Designing a minibinder against a Listeria booriae protein

The target is the HTH crp-type domain-containing protein from Listeria booriae.

Target sequence: MNIEWRNRTFFGKQALEFSEEDKFFVIKKGIVEVQTKSGSVLTYLGVGDMVIANENLDFFARTALDLEETKIDLPLFPGYYDALLVERLDEYHYNAEARVSICLKKLAEKFGTNRDGEIQITPIFTQYDIANYCNLKREYISVLLRRMAGRKIIRMKPKPWAVPDMQALEQYISENGY

Starting binder sequence: MIKEIVKTLLDLGIELFKLMKKIAKEKIDKGEELSDEEKEAFKKAEKRIDRIIEFLVEIEKKEQ

Co-folded model of the target and the binder:
């Protein structure tokens, strides 16, 4: 399955449609957004991650995609549980500011490019995306991001967004966590 | 809102577990046995589901 996202606006997402049969796919190219049925972002999947067709979730292409159908072995399931379910669960022990910081750290790690002495995050993500991931209102995200930028935890301008120092971001998360 | 997300994670975890059981049943029906690694995958999956349940119980207690 190959879906192209080119020339779409911020609101443009391509919903993935799966057959009635359960299907397993590996992402060979692109970024998939995973949502709950209520519209909250559960996670973002990238190259090497697996998409398992599922009635409890909605999947959206955020970029051009290349998905390869595959078979899954039983030993691979614990990793899928960890990546999709457990990591999200652990995040709810953190306050709002820490959860935003964790979101940015994940985006930088998974979709960032080391350039000009910083980690530049692929420019497809918006403040709405962060708000939906963190289950916070967009207006509150704007306030938190400005505060973090003032402390040089993240660089918002010029685009793309960047993390100037990953260790500083990690320390910031530790100070705002449990 | 967090409670709704955790319930969704639990439903997904249970659905994945059912899929794992289906895969295992097909192997057993063919006369095969599960390897130690495959048995361990079930134990690990059960622990993950238990963690989700424990978190949901904690949330519900705080709401009381």
């Amino acid at each position: 399955m190959n879906i192209e996202w080119r020339n779409r606006t911020f609101f443009g997402k391509q919903a993935l449609e799966f057959s009635e049969e359960d299907k397993f796919f590996v992402i060979k190219k692109g970024i998939v957004e995973v949502q709950t049925k209520s519209g909250s972002v559960l996670t973002y999947l990238g190259v090497g991650d697996m998409v398992i067709a599922n009635e409890n979730l909605d999947f959206f292409a955020r970029t051009a995609l290349d998905l390869e159908e595959t078979k899954i072995d039983l030993p691979l399931f614990p990793g899928y549980y960890d990546a999709l379910l457990v990591e999200r669960l652990d995040e709810y022990h953190y306050n709002a500011e820490a959860r935003v910081s964790i979101c940015l750290k994940k985006l930088a790690e998974k979709f960032g490019t080391n350039r000009d002495g910083e980690i530049q995050i692929t420019p497809i993500f918006t403040q709405y995306d962060i708000a939906n991931y963190c289950n916070l209102k967009r207006e509150y995200i704007s306030v938190l991001l400005r505060r973090m930028a003032g402390r040089k935890i993240i660089r918002m301008k010029p685009k793309p967004w960047a993390v100037p120092d990953m260790q500083a971001l990690e320390q910031y998360i530790s100070e705002n966590g449990y | 809102m967090i409670k709704e997300i955790v319930k969704t994670l639990l439903d997904l975890g249970i659905e994945l577990f059912k899929l794992m059981k289906k895969i295992a049943k097909e192997k057993i029906d063919k006369g095969e046995e599960l390897s130690d690694e495959e048995k361990e995958a079930f134990k690990k999956a059960e622990k993950r589901i238990d963690r989700i349940i424990e978190f949901l119980v904690e949330i519900e207690k705080k709401e009381q």

All structures and effects on binding described here are predicted by computation, and none is measured.

1. The mutant L12F, in the binder's first helix, is predicted to bind about as well as the starting design. Leucine lies against target residues L57, L84 and L85, and phenylalanine keeps these neighbours while reaching the target's N54. The ring appears to fit without offering an advantage, so the starting design is retained.

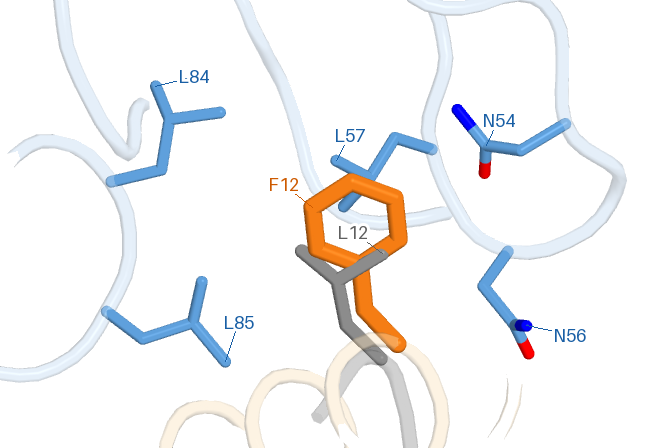
L12F is shown with the old side chain in gray, the new one in orange, and target residues N54, N56, L57, L84 and L85 in blue. Dashes in these pictures mark polar contacts in a single prediction; only those that persist from model to model count as bonds in the text.

2. Placing tryptophan at the same position, L12W, gives a poorer predicted binder than the starting design. The indole keeps leucine's partners and adds target residues V34, L42, N54 and Y80. Elsewhere, however, binder E15 loses its hydrogen bond to target N56, and binder I49 leaves target Y81. Making room for so large a group may disturb the surrounding fit, and the replacement is dropped.

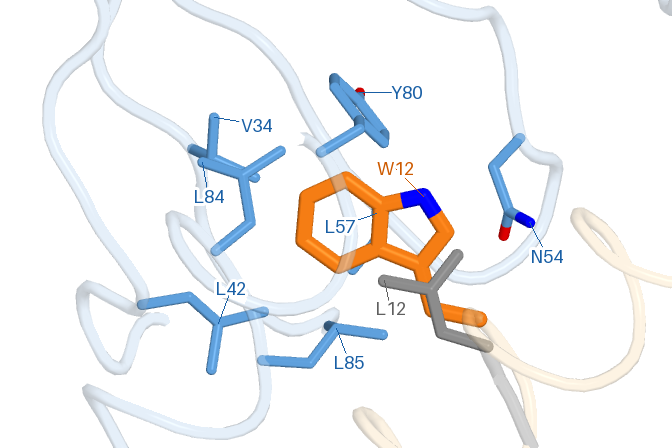
L12W is shown among target residues V34, L42, N54, L57, Y80, L84 and L85.

3. The replacement L12T is predicted to be helpful. Threonine still touches target L57 and L85 but gives up L84, so added contact cannot explain the gain. With phenylalanine neutral and tryptophan harmful, one reading is that this site tolerates some bulk but prefers a small, partly polar group near the target's N54. This mutant becomes the best design so far.

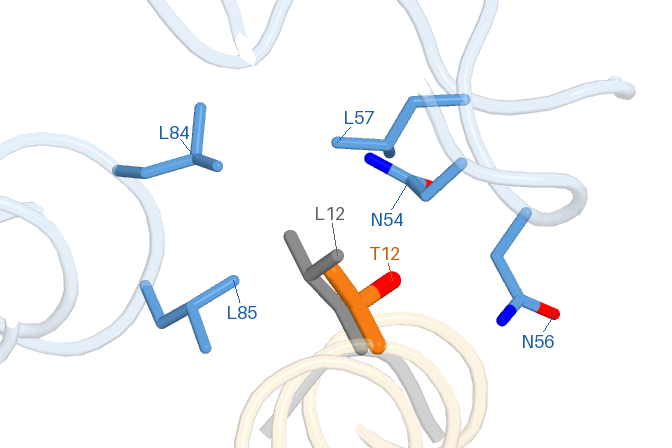
L12T is shown with target residues N54, N56, L57, L84 and L85.

4. Adding F55Y, in the second helix, leaves predicted binding essentially unchanged. Either ring rests against target L89, Y92 and H93, and the tyrosine hydroxyl finds no new partner. The binder keeps F55.

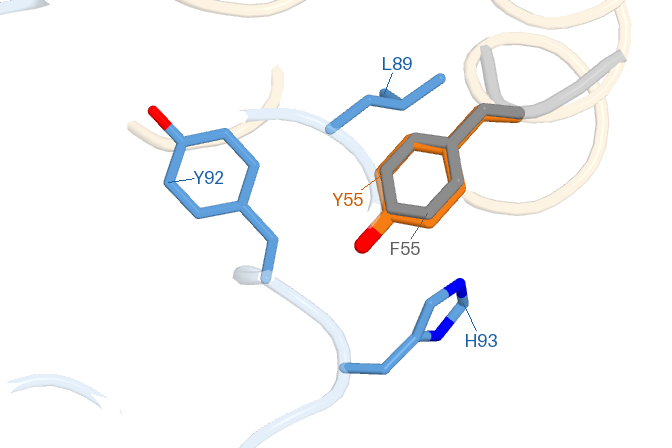
F55Y is shown beside target residues L89, Y92 and H93.

5. The mutant L19M+I52W, with a replacement in each helix, is far less likely to bind, by the model. Binder L19 touches target D22, F24 and F77, whereas methionine lies against target F24, I52 and N54. Tryptophan at binder position 52 keeps target L85 and adds L89. Meanwhile binder T12, I49 and F55 lose contact with target L85, Y81 and H93, respectively. The bulky indole may displace its neighbours, but its effect cannot be separated from that of the methionine. Neither is kept.

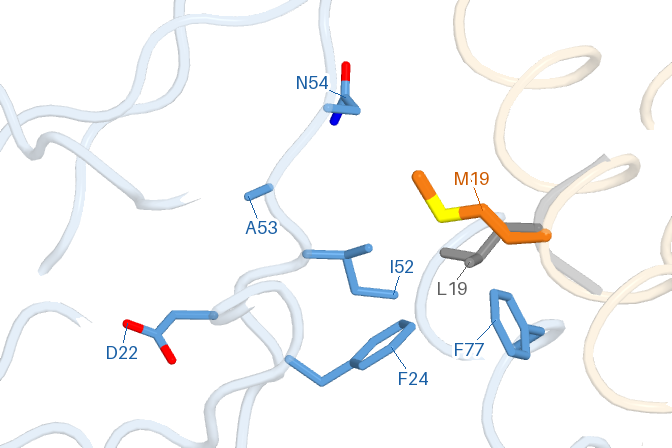
L19M is shown with target residues D22, F24, I52, A53, N54 and F77.

6. In the loop between the binder's helices, L34F is predicted to be harmless but of no benefit. Leucine only grazes target L74, and phenylalanine settles against it. This extra hydrophobic contact seems to count for little, and the best design so far stays as it is.

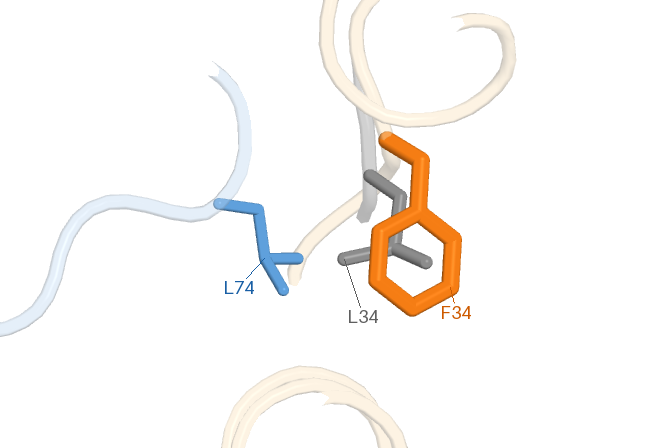
L34F is shown next to target residue L74.

7. With E15K+L19V in the first helix, the design is about as likely to bind as before, by the model. Binder E15 touches target N54 and hydrogen bonds to N56 and the backbone of E55, but lies near the negative charges of target E21 and E55. Lysine exchanges these interactions for salt bridges to target E21, D22 and E55, while valine preserves leucine's contacts with target D22, F24 and F77. The new charge pairs may merely compensate for the lost hydrogen bonds. The pair is not carried forward.

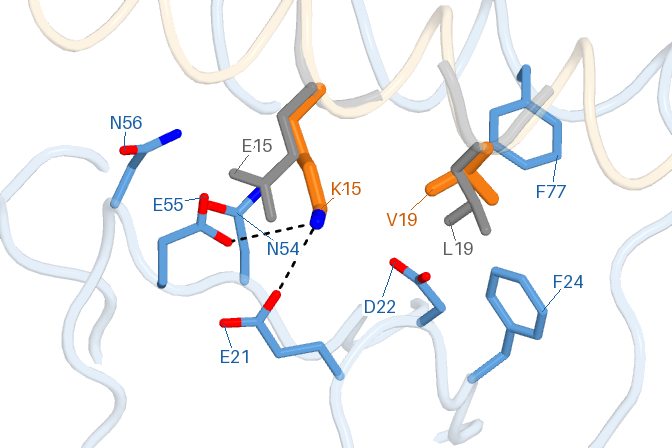
E15K+L19V is shown with target residues E21, D22, F24, N54, E55, N56 and F77.

8. Shortening an acidic side chain in the second helix, E38D, yields a better predicted binder. Aspartate stays against target L74, loses P75, and remains near the like charge of target D73. The gains appear elsewhere: binder K27 forms a salt bridge with D73, and binder A41 meets L74. The shorter side chain may let this end of the binder seat more snugly. E38D joins L12T in the best design so far.

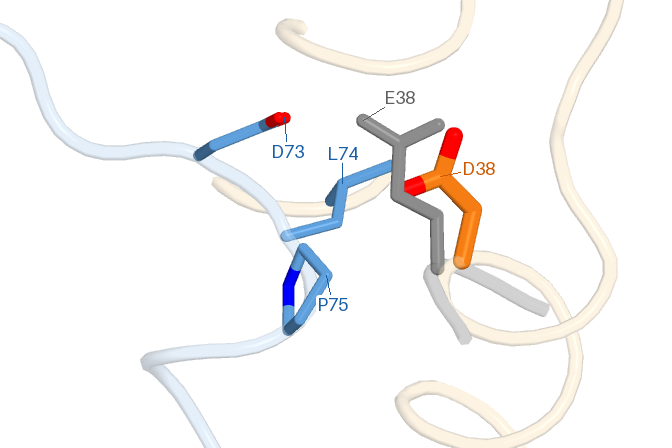
E38D is shown beside target residues D73, L74 and P75.

9. Near the start of the first helix, I2D makes no appreciable difference to predicted binding. Isoleucine rests on target Y92, whereas aspartate leaves that ring and only brushes target N135. The lost hydrophobic contact therefore seems dispensable, but with nothing gained, I2 is retained.

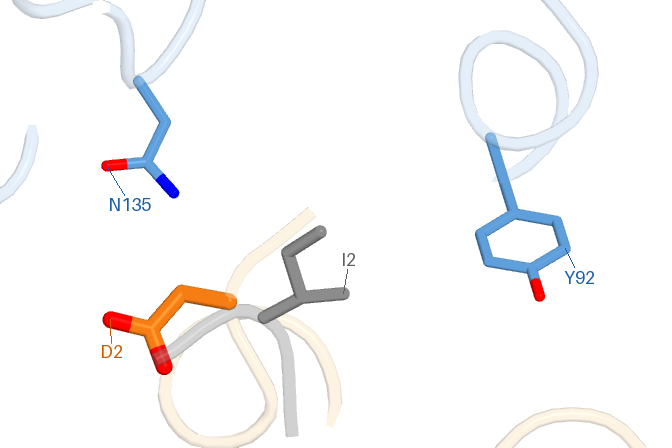
I2D is shown with target residues Y92 and N135.

10. The replacement F55N, in the second helix, is predicted to be harmless, though no improvement. Asparagine gives up the ring's packing against target Y92 and H93, still touches L89, and hydrogen bonds to H93 and the L89 backbone. Binder R51 also gains contact with target V86. Polar interactions apparently can stand in for aromatic packing here. The best design so far is unchanged.

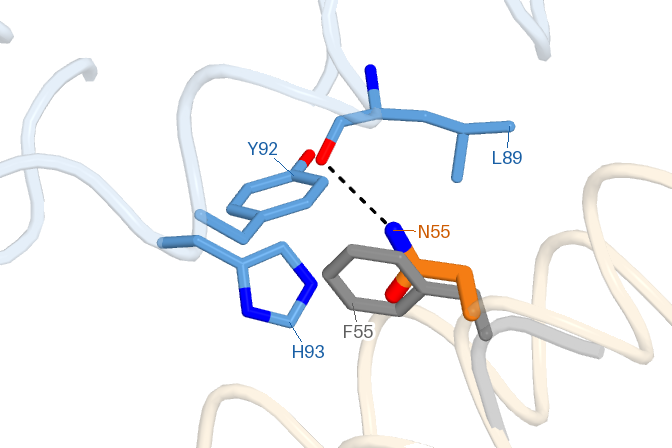
F55N is shown beside target residues L89, Y92 and H93.

11. The mutant L16Y+I52L, which alters both helices, is a poorer predicted binder. Binder L16 lies against target Y80 and Y81. Tyrosine keeps both, extends to target I52, N54 and L84, and hydrogen bonds to the backbone of that isoleucine. Leucine at binder position 52 touches target L89 in place of L85. Binder T12 gains a backbone hydrogen bond to target N54, but binder I49 loses target Y81. Disturbed packing around Y81 and L85 may outweigh the new bonds, though either replacement could be responsible. Both are discarded.

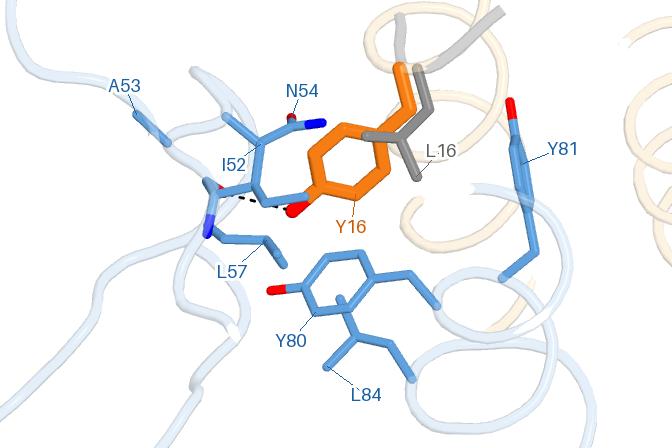
L16Y is shown among target residues I52, A53, N54, L57, Y80, Y81 and L84.

12. Adding a hydroxyl in the second helix through F42Y is predicted to be harmful. Phenylalanine sits against target L74, whereas tyrosine makes no lasting contact with the target. The polar group may be hard to accommodate in these nonpolar surroundings, turning the ring away from its partner. F42 stays.

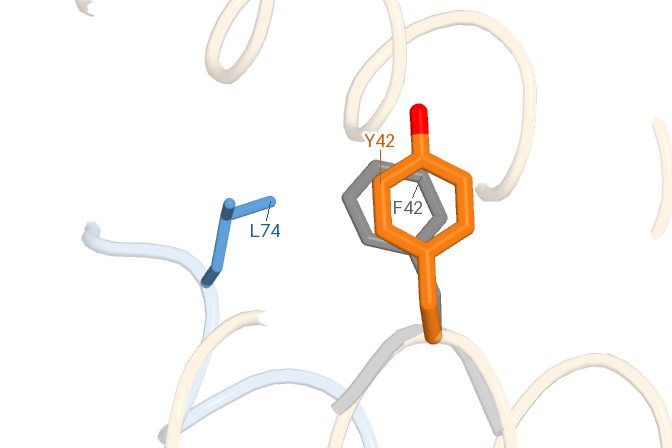
F42Y is shown with target residue L74.

13. The mutant A45F, also in the second helix, is neither a better nor a poorer predicted binder. Alanine touches target Y81, and phenylalanine adds F77 and P78, while binder E4 gains hydrogen bonds to target T36, S38 and S40. In exchange, target Y81 loses its hydrogen bond with the backbone of binder G13 and its contact with binder L16, and binder T12 leaves target L85. Gains and losses plausibly cancel, and alanine is retained.

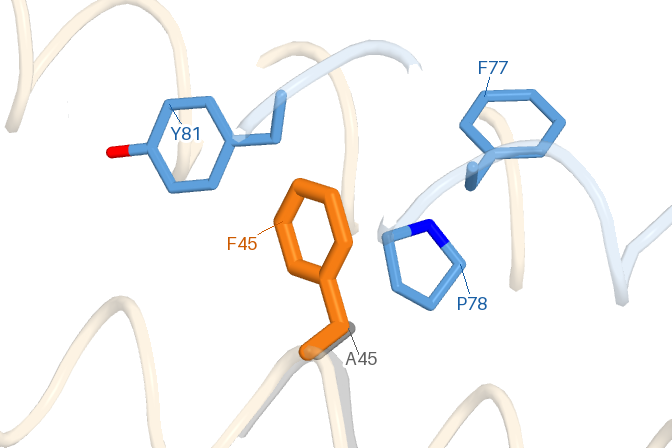
A45F is shown beside target residues F77, P78 and Y81.

14. Changing both helices with G13W+R51M is predicted to be very harmful. Binder G13, which has no side chain, makes a backbone hydrogen bond to target Y81. Tryptophan contacts target P78, Y81 and L85, but that bond disappears, as does the one from the backbone of binder F17 to Y81. Methionine forfeits the salt bridge from binder R51 to target D90 and scarcely reaches target V86 and L89. Despite some new contacts elsewhere, the bridge from binder K27 to target D73 also breaks. Crowding at Y81 and lost charge pairing are both credible causes, and neither replacement is kept.

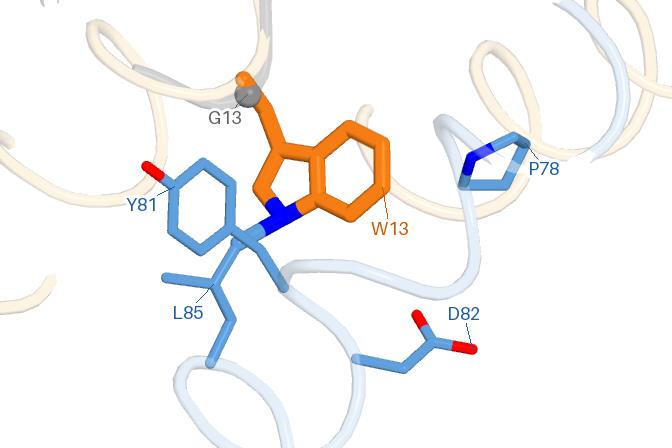
G13W is shown with target residues P78, Y81, D82 and L85.

15. The mutant L9M+E15S, in the first helix, is more likely to bind, by the model. Methionine keeps leucine's contacts with target L42, L85 and L89, and its longer, flexible chain also reaches R88 and Y92. Binder E15 by now only skims target N54 and N56, whereas serine hydrogen bonds to target N54 and E55. Binder E4 also gains a hydrogen bond to target S38. Broader packing and a closer polar fit may both contribute, since neither replacement is tested alone. Both enter the best design so far.

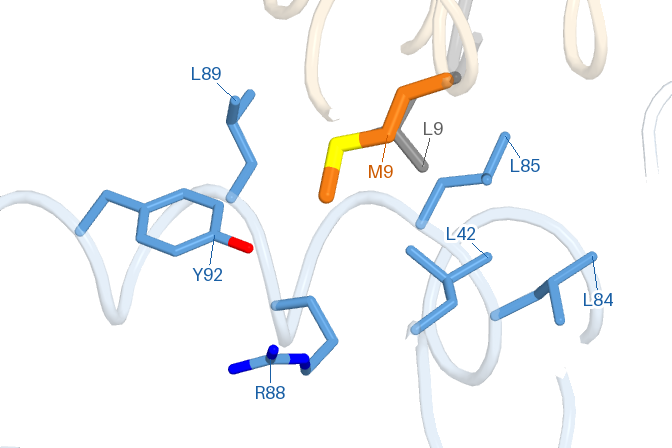
L9M is shown among target residues L42, L84, L85, R88, L89 and Y92.

16. With a replacement in each helix, M9V+R48E is a far poorer predicted binder. The short valine retains target L85 and L89 but loses L42, R88 and Y92. Glutamate touches target Y81 and V86 as arginine does, but puts a negative charge beside target D82 in place of a salt bridge. Binder V6 and I49 also lose target Y92 and Y81, respectively. Reduced packing and charge repulsion could each explain the decline, and the pair is rejected.

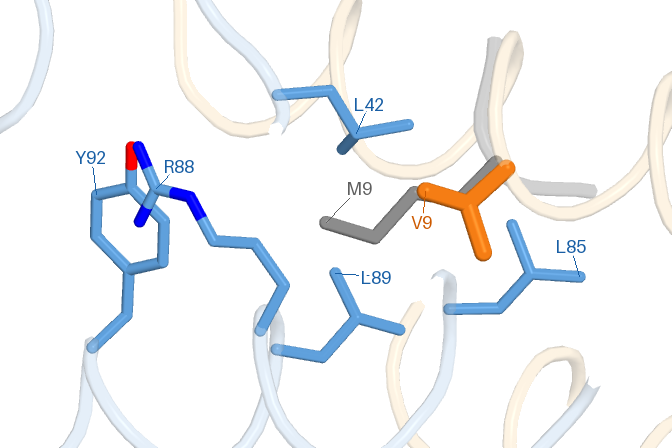
M9V is shown with target residues L42, L85, R88, L89 and Y92.

The best design overall carries L9M+L12T+E15S+E38D. It is a far better predicted binder than the starting design, and its interface is modelled with confidence.

Final binder sequence: MIKEIVKTMLDTGISLFKLMKKIAKEKIDKGEELSDEDKEAFKKAEKRIDRIIEFLVEIEKKEQ

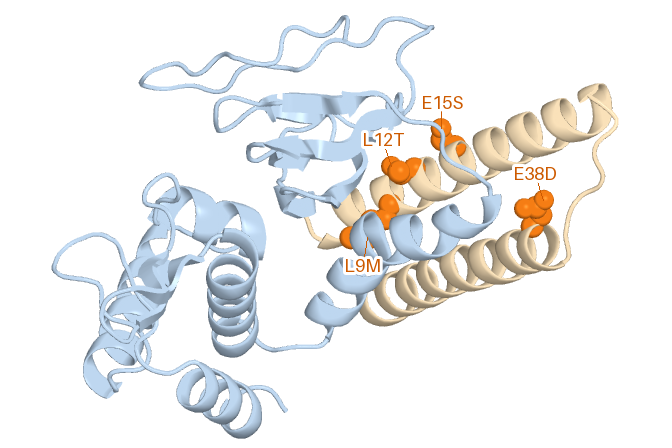
The final complex is shown with the target in pale blue, the binder in pale orange, and the side chains that differ from the start as orange spheres.

The predictions favor a binder that covers the target's hydrophobic surface from L74 to Y92 with side chains of fitting size. On the binder, this means a long, flexible methionine at position 9, leucine at 16 against target Y80 and Y81, phenylalanine at 42 against target L74, and isoleucine at 52 against target L85 and L89. Binder G13 leaves room for target Y81 to hydrogen bond to the helix backbone. Short polar side chains are favored at binder positions 12, 15 and 38, and arginines at 48 and 51 pair with target D82 and D90. The evidence is most direct for binder T12, D38 and F42, since the other preferences come from paired replacements. Binder positions 2, 34, 45 and 55 tolerate the alternatives tried.

The predictions disfavor tryptophan at binder position 12 and tyrosine at 42. They also disfavor the combinations that put large aromatic rings at 13, 16 or 52, shorten position 9, or remove either arginine's salt bridge. Several poorer predicted binders gain contacts at the replaced residue while losing others around target Y81, so a new contact is best judged together with what it displaces.